Editing a minibinder against a DUF4174 protein

The target was a DUF4174 domain-containing protein from Cyanobacteriota.

Target sequence: MQNEYELSSNVKKSLDAYKWNNRLLLVFAPNEDSSAYQQQMQRFQGKQAQLSDRDLLVFELLAQGISRINGQSITPKEAAQVRKRFNVGSQEFRVILVGKDGTAKRRDRTPVSPEVIFKEIDAMPMRRQEMNSRRG

Starting binder sequence: EDLYDKLTDKERKKYAERAPKMMPKMKRAIRRLARKTGDPALVEKERKKYQKGMDKQLEKFMKDMIKERKKKGDGDEEA

Backbone model:
Amino acid sequence: MQNEYELSSNVKKSLDAYKWNNRLLLVFAPNEDSSAYQQQMQRFQGKQAQLSDRDLLVFELLAQGISRINGQSITPKEAAQVRKRFNVGSQEFRVILVGKDGTAKRRDRTPVSPEVIFKEIDAMPMRRQEMNSRRG
Amino acid sequence: EDLYDKLTDKERKKYAERAPKMMPKMKRAIRRLARKTGDPALVEKERKKYQKGMDKQLEKFMKDMIKERKKKGDGDEEA
Repeated sequence: MQNEYELSSNVKKSLDAYKWNNRLLLVFAPNEDSSAYQQQMQRFQGKQAQLSDRDLLVFELLAQGISRINGQSITPKEAAQVRKRFNVGSQEFRVILVGKDGTAKRRDRTPVSPEVIFKEIDAMPMRRQEMNSRRG
Repeated sequence: EDLYDKLTDKERKKYAERAPKMMPKMKRAIRRLARKTGDPALVEKERKKYQKGMDKQLEKFMKDMIKERKKKGDGDEEA
């Protein structure tokens, strides 16, 4: 009871820390052997600069196996709380783009290209404002 | 989240225009506080307070749009 309550609170704090600072790409999969998961992660290889430019963090959320935020491992309990927060089943592959305001902007059931994600972000009014501030 | 999913595409466009207008105000306030105090813990505390206020304002904005739509077209329209 107390552990469940504290874990829920910790997950909420973690996600709140990202609000208004980062966009999130949540990649849910049953385990690391999922073909869709492997394809999704391969597509994002070598895109670090483009991810960073958009404040976009990639969450790898495995129902079984090692889950990660921006490459760093998180506990299975933390991953499960994010999964519960976004109502994704343990056997599902799902990609969810979360804006800086914490709302889900798109949901996909199959792997999505980085270019599609980047174009979606670049069309956001907040992203356009960010790009205008950085243009020199 | 549940509220955003309930918005129409038109309402989501209005919401998306509103949210960026709040960020410059927060950034200026936080920058001023950081310059004035030099205290990272205090700055982070105030940032969280400001963000919570923005969350509440956006939540209210979404609720008001849903309420307005229901008052005008309740019963005859499907979204």

None of these binders was made or assayed, so all structures and binding outcomes are computed predictions.

The first candidate changed P to G at position 20 in the binder's first helix, plus Q to L at position 51 and D to N at position 55 in its second. These edits likely made it a looser binder than the starting design, which remained the current lead. Binder P20 had rested against target P125 and M126. Binder Q51 had hydrogen-bonded to the backbone of target K19, while binder D55 had formed a salt bridge with that lysine and a hydrogen bond with target W20. The candidate could not be placed reliably, but losing both a charge and some nonpolar surface was a plausible cost.

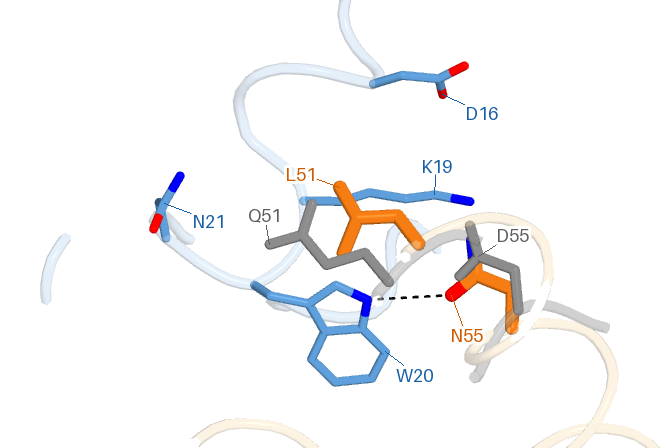
Q to L at position 51 and D to N at position 55 near target K19 and W20, with old side chains in gray, new ones in orange and target residues in blue. Only one of the repeated predictions is pictured each time, with dashes for its possible hydrogen bonds; some don't hold up in repeat predictions, and the text doesn't count them.

The next candidate had three first-helix edits: A to L at position 16, A to N at position 19 and P to I at position 20. One would have expected it to bind more weakly than the current lead. Binder A16 and P20 had both leaned on target P125, while binder A19 had only grazed target M126. With no dependable model of the new complex, the responsible edit remained unclear.

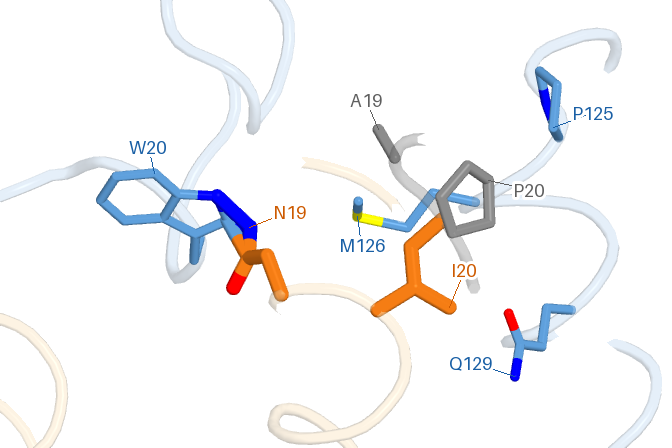
P to I at position 20 and A to N at position 19, with target W20, P125, M126 and Q129.

A to M at position 19, placed alone in the current lead, shifted predicted binding very favorably. Where alanine had scarcely reached target M126, methionine lay against target W20, D101 and M126. Its long, flexible, nonpolar side chain probably filled space that alanine had left empty. Elsewhere, binder D2 gained a salt bridge with target R85, and binder P20 gained packing and a backbone hydrogen bond with target Q129. This candidate became the current lead.

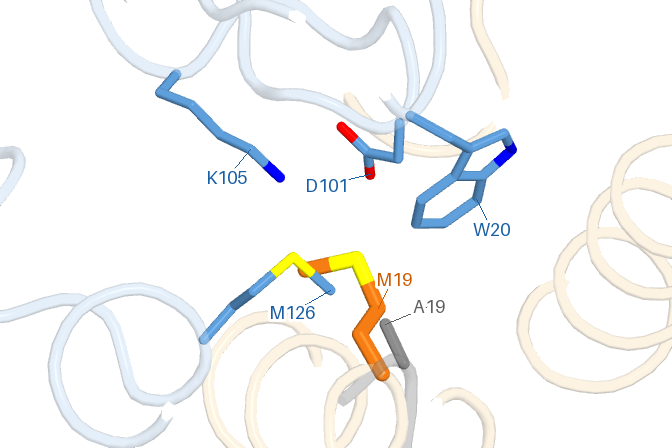
A to M at position 19, with target W20, D101, K105 and M126.

With D to E at position 5, A to V at position 16 and P to Y at position 20, the modelled interaction lost a great deal of strength against the current lead. Binder D5, in the N-terminal loop, had paired with target R107, and binder A16 and P20 had sat against target P125. No trustworthy arrangement emerged for the candidate. Glutamate preserved the charge, so crowding by valine or tyrosine seemed the likelier problem.

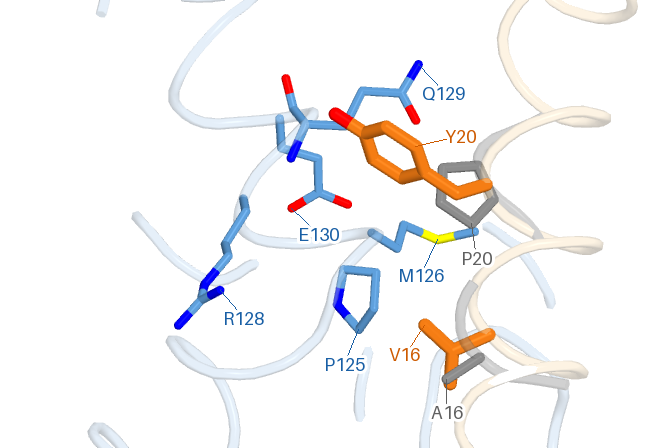
P to Y at position 20 and A to V at position 16, overlaid on the earlier design's pose near target P125, M126 and Q129.

Changing D to G at position 5, E to F at position 17 and P to I at position 20 likely loosened binding relative to the current lead. Glycine gave up the salt bridge to target R107, and phenylalanine made no lasting contact where binder E17 had touched target P125. Isoleucine still met target P125, M126 and Q129, though without the backbone hydrogen bond. Binder M23 picked up target M126, but binder D2 lost target R85, so weaker charge pairing along the loop may have contributed.

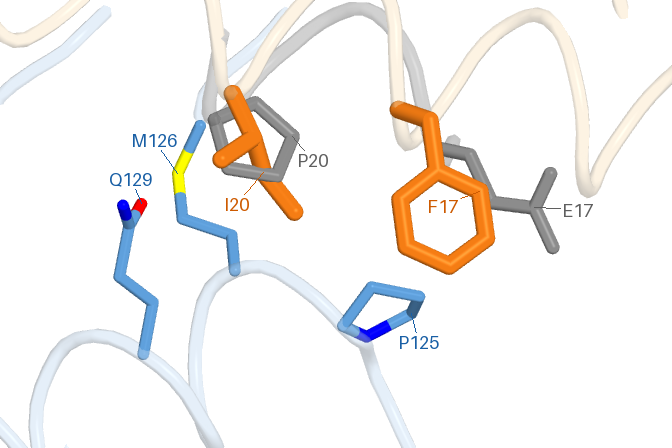
P to I at position 20 and E to F at position 17, with target P125, M126 and Q129.

Another candidate combined Y to M at position 4, Y to N at position 15 and P to E at position 20. One would have expected far weaker binding than with the current lead. Binder Y4, in the loop, had covered target T103 and K105, and binder Y15, in the first helix, had touched and hydrogen-bonded to target D101. The new geometry was uncertain, but removing both rings and putting a charge beside the nonpolar target P125 and M126 could each have hurt.

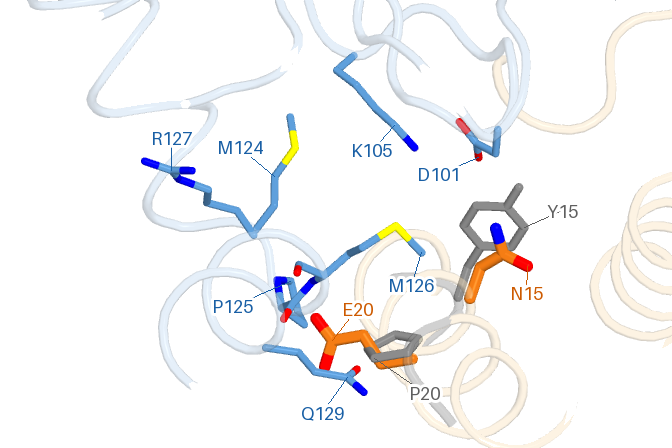
P to E at position 20 and Y to N at position 15, overlaid on the earlier design's pose near target D101, K105, P125 and M126.

Introducing A to D at position 16 and P to A at position 20 into the current lead shifted computed binding favorably. Aspartate kept the contact with target P125 and added a salt bridge to target K105. Alanine held on to target P125 and M126 but let go of Q129, while binder M23 gained target M126. The new charge pair could have helped, as could replacing a proline with a residue better suited to a helix. Both edits were carried forward.

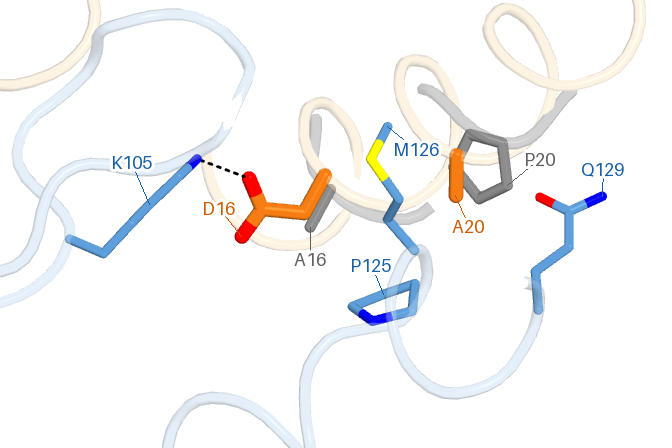
P to A at position 20 and A to D at position 16, with target K105, P125, M126 and Q129.

After D to F at position 5 and Y to M at position 15, the predicted interaction was much weaker than the current lead's. Phenylalanine lay against target A104 and R107 but could not form the old salt bridge. Methionine lost the tyrosine's hydrogen bond to target D101 and only brushed that residue and target T103. Binder D16 also ended up near target D101, so repulsion between the acids may have compounded the losses.

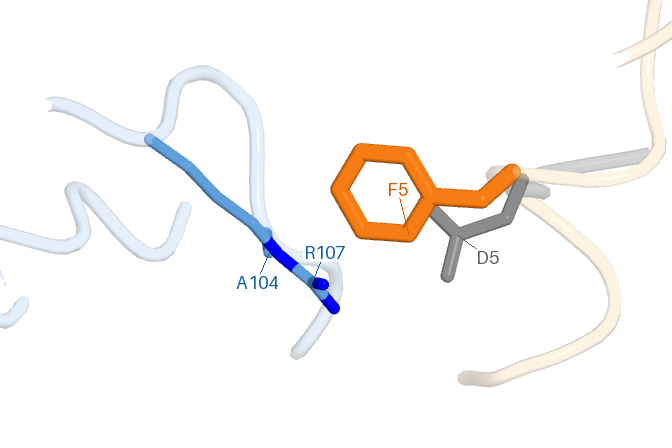
D to F at position 5, with target A104 and R107.

Y to H at position 15, on its own, likely made the binder far looser than the current lead. The candidate had no convincing placement on the target. Histidine is aromatic and can donate a hydrogen bond, but it is shorter than tyrosine and perhaps could not engage target D101 in the same way.

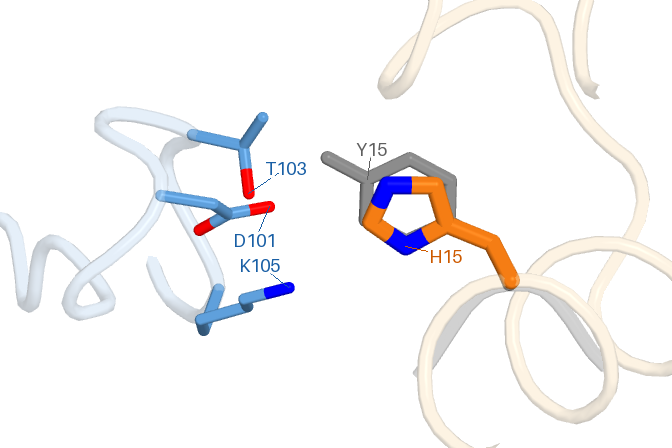
Y to H at position 15, overlaid on the earlier design's pose near target D101, T103 and K105.

One would have expected the candidate with E to M at position 1 to bind more tightly than the current lead, and the edit was kept. This terminal glutamate had paired with target R85 in the starting design, but by now it had no persistent partner, and neither did methionine. The contacts did not explain the gain.

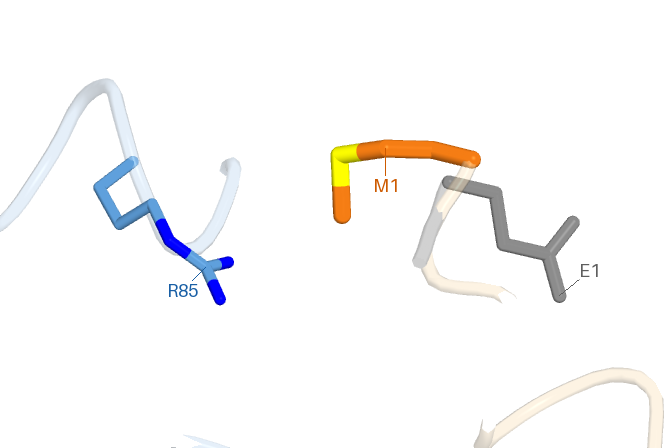
E to M at position 1, with target R85.

M to Y at position 19, when placed in the current lead, shifted predicted binding very unfavorably. Methionine had fitted among target W20, D101 and M126, whereas the tyrosine candidate yielded no reliable complex. A broad, rigid ring may have been unable to follow a space that suited a flexible chain.

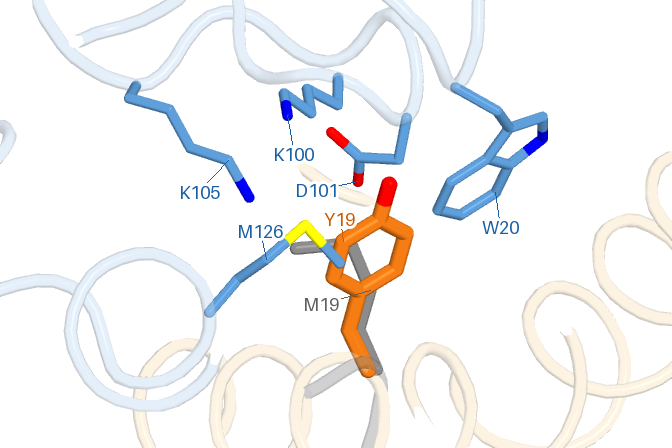
M to Y at position 19, overlaid on the earlier design's pose near target W20, D101 and M126.

With M to K at position 19, M to I at position 23 and Q to D at position 51, the computed interaction lost much of the current lead's strength. All three original residues had touched target W20, and both methionines had also met target M126. The new contacts could not be established. Adding charges and a branched side chain around the tryptophan plausibly disrupted a largely nonpolar cluster, though no single edit could be blamed.

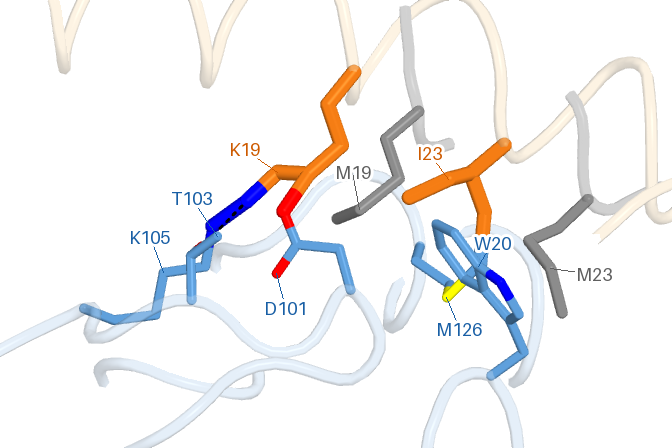
M to K at position 19 and M to I at position 23, with target W20, D101 and M126.

Y to I at position 4 likely gave a looser binder than the current lead. The tyrosine had stretched across target T103, A104 and K105, of which isoleucine reached only T103. Binder R12 gained a hydrogen bond to the backbone of target A104, apparently too little to replace the ring's broad surface.

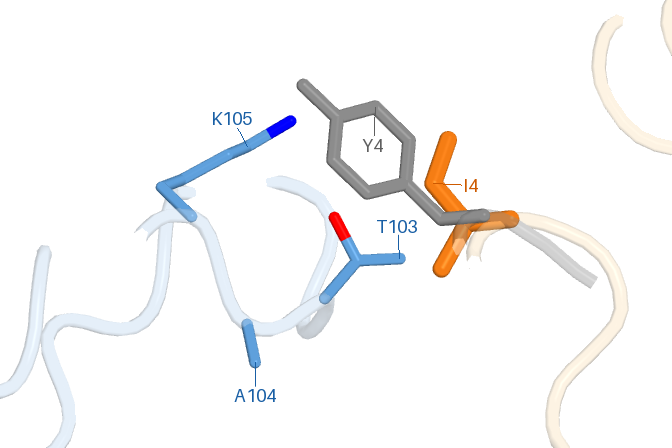
Y to I at position 4, with target T103, A104 and K105.

For D to Q at position 16, one would have expected binding about as tight as the current lead's. Glutamine stayed against target P125 but lost the salt bridge to target K105, which suggested that this charge pair was dispensable. The current lead kept its aspartate.

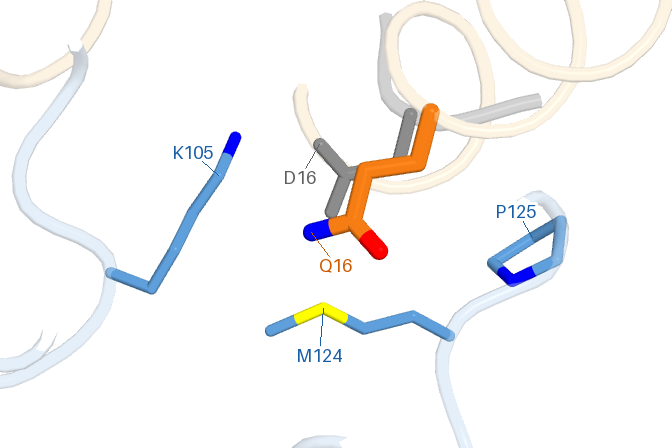
D to Q at position 16, with target K105, M124 and P125.

Putting D to V at position 16 into the current lead moved modelled binding sharply in the unfavorable direction. Like glutamine, valine kept target P125 and lost the salt bridge to target K105, so the contacts alone did not account for the difference. Valine branches close to the backbone, unlike alanine, aspartate or glutamine, and may have suited this stretch of helix poorly.

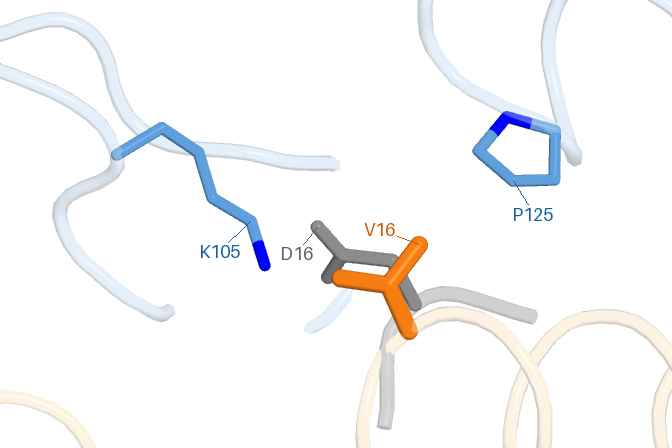
D to V at position 16, with target K105 and P125.

The following candidate carried Y to Q at position 15, E to R at position 17 and M to I at position 19. Its predicted interaction fell far below the strength of the current lead. The original residues had, respectively, hydrogen-bonded to target D101, touched target P125, and nestled among target W20, D101 and M126. Where their replacements sat was unresolved, but both glutamine and isoleucine may have lacked the necessary reach.

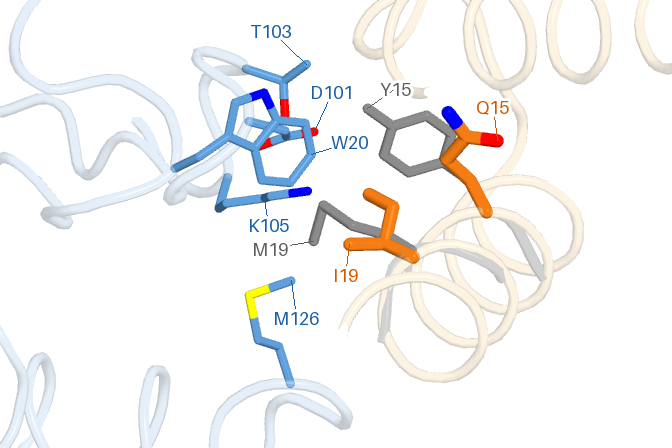
M to I at position 19 and Y to Q at position 15, overlaid on the earlier design's pose near target W20, D101 and M126.

Together, E to V at position 17, P to S at position 24 and A to D at position 79 likely made a tighter binder than the current lead. Yet valine only skimmed target P125 and serine only skimmed target Q129, where their predecessors had made fuller contact. Binder position 79, at the C-terminus, had no stable target contact before or after. Removing a proline from the first helix might have helped, but the contacts offered no explanation. All three edits passed into the current lead.

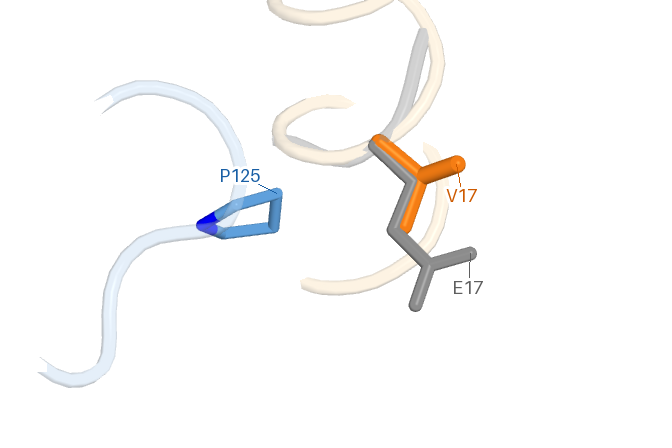
E to V at position 17, with target P125.

One would have expected the candidate with Y to R at position 15, A to N at position 20 and K to H at position 21 to bind far more weakly than the current lead. Arginine did form a salt bridge with target D101, but it also approached the positive target K105, and the binder shifted. Asparagine lost target M126, and histidine lost the lysine's faint contact with target Q129. Binder Y4 came off target K105, while binder D16 left target P125 and neared the negative target D101. Repulsion and lost packing together probably outweighed the new salt bridge.

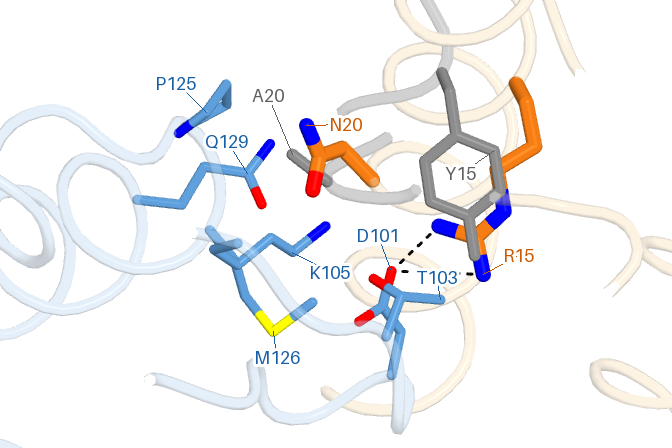
Y to R at position 15 and A to N at position 20, with target D101, K105, P125 and M126.

Y to H at position 15, tried again in the updated current lead, shifted predicted binding unfavorably. Histidine made only glancing contact with target D101 and K105, and the tyrosine's hydrogen bond was gone. Binder D16 again sat close to target D101. New hydrogen bonds from binder Y4 to target K105 and from the backbone of binder A20 to target Q129 apparently did not compensate.

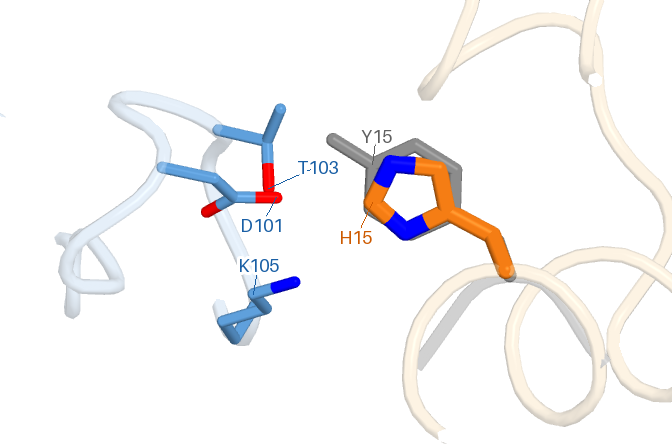
Y to H at position 15, with target D101, T103 and K105.

The best design overall carried E to M at position 1, A to D at position 16, E to V at position 17, A to M at position 19, P to A at position 20, P to S at position 24 and A to D at position 79. It was predicted to bind far better than the starting design, with a confidently modelled interface.

Final binder sequence: MDLYDKLTDKERKKYDVRMAKMMSKMKRAIRRLARKTGDPALVEKERKKYQKGMDKQLEKFMKDMIKERKKKGDGDEED

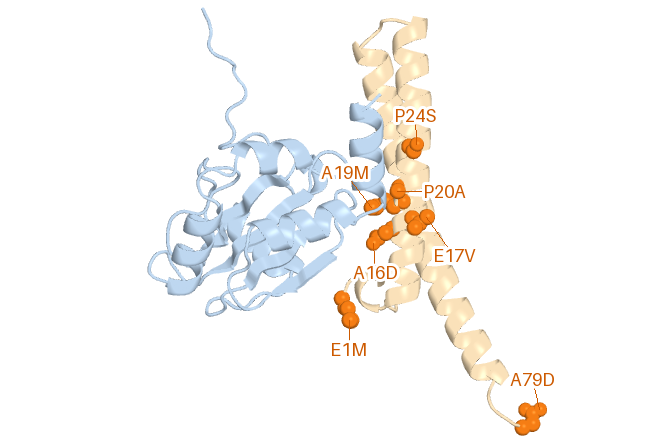
The whole final complex, with the target in pale blue, the binder in pale orange and side chains that differ from the start as orange spheres.

The predictions favored a binder that surrounded target W20 and M126 with mostly nonpolar side chains. Methionine at binder position 19 gave the clearest gain, while tyrosine there was strongly disfavored. Binder M23, Q51, M54 and L58 completed the packing around target W20, and binder D55 hydrogen-bonded to it while pairing with target K19. A small alanine at binder position 20 sufficed against target P125 and M126.

The predictions also favored tyrosine at binder position 15 to hydrogen-bond with target D101, and every candidate that replaced it fared worse. In the loop, they preferred a broad tyrosine ring at binder position 4 over target T103, A104 and K105. The best design also kept acids at binder positions 2 and 5 facing target R85 and R107, although neither was edited alone. At binder position 16, aspartate and glutamine served about equally, and valine was one to avoid. With less certainty, since the evidence came from combined edits, the predictions also argued against adding charges around target W20 or bringing like charges close to target D101 and K105.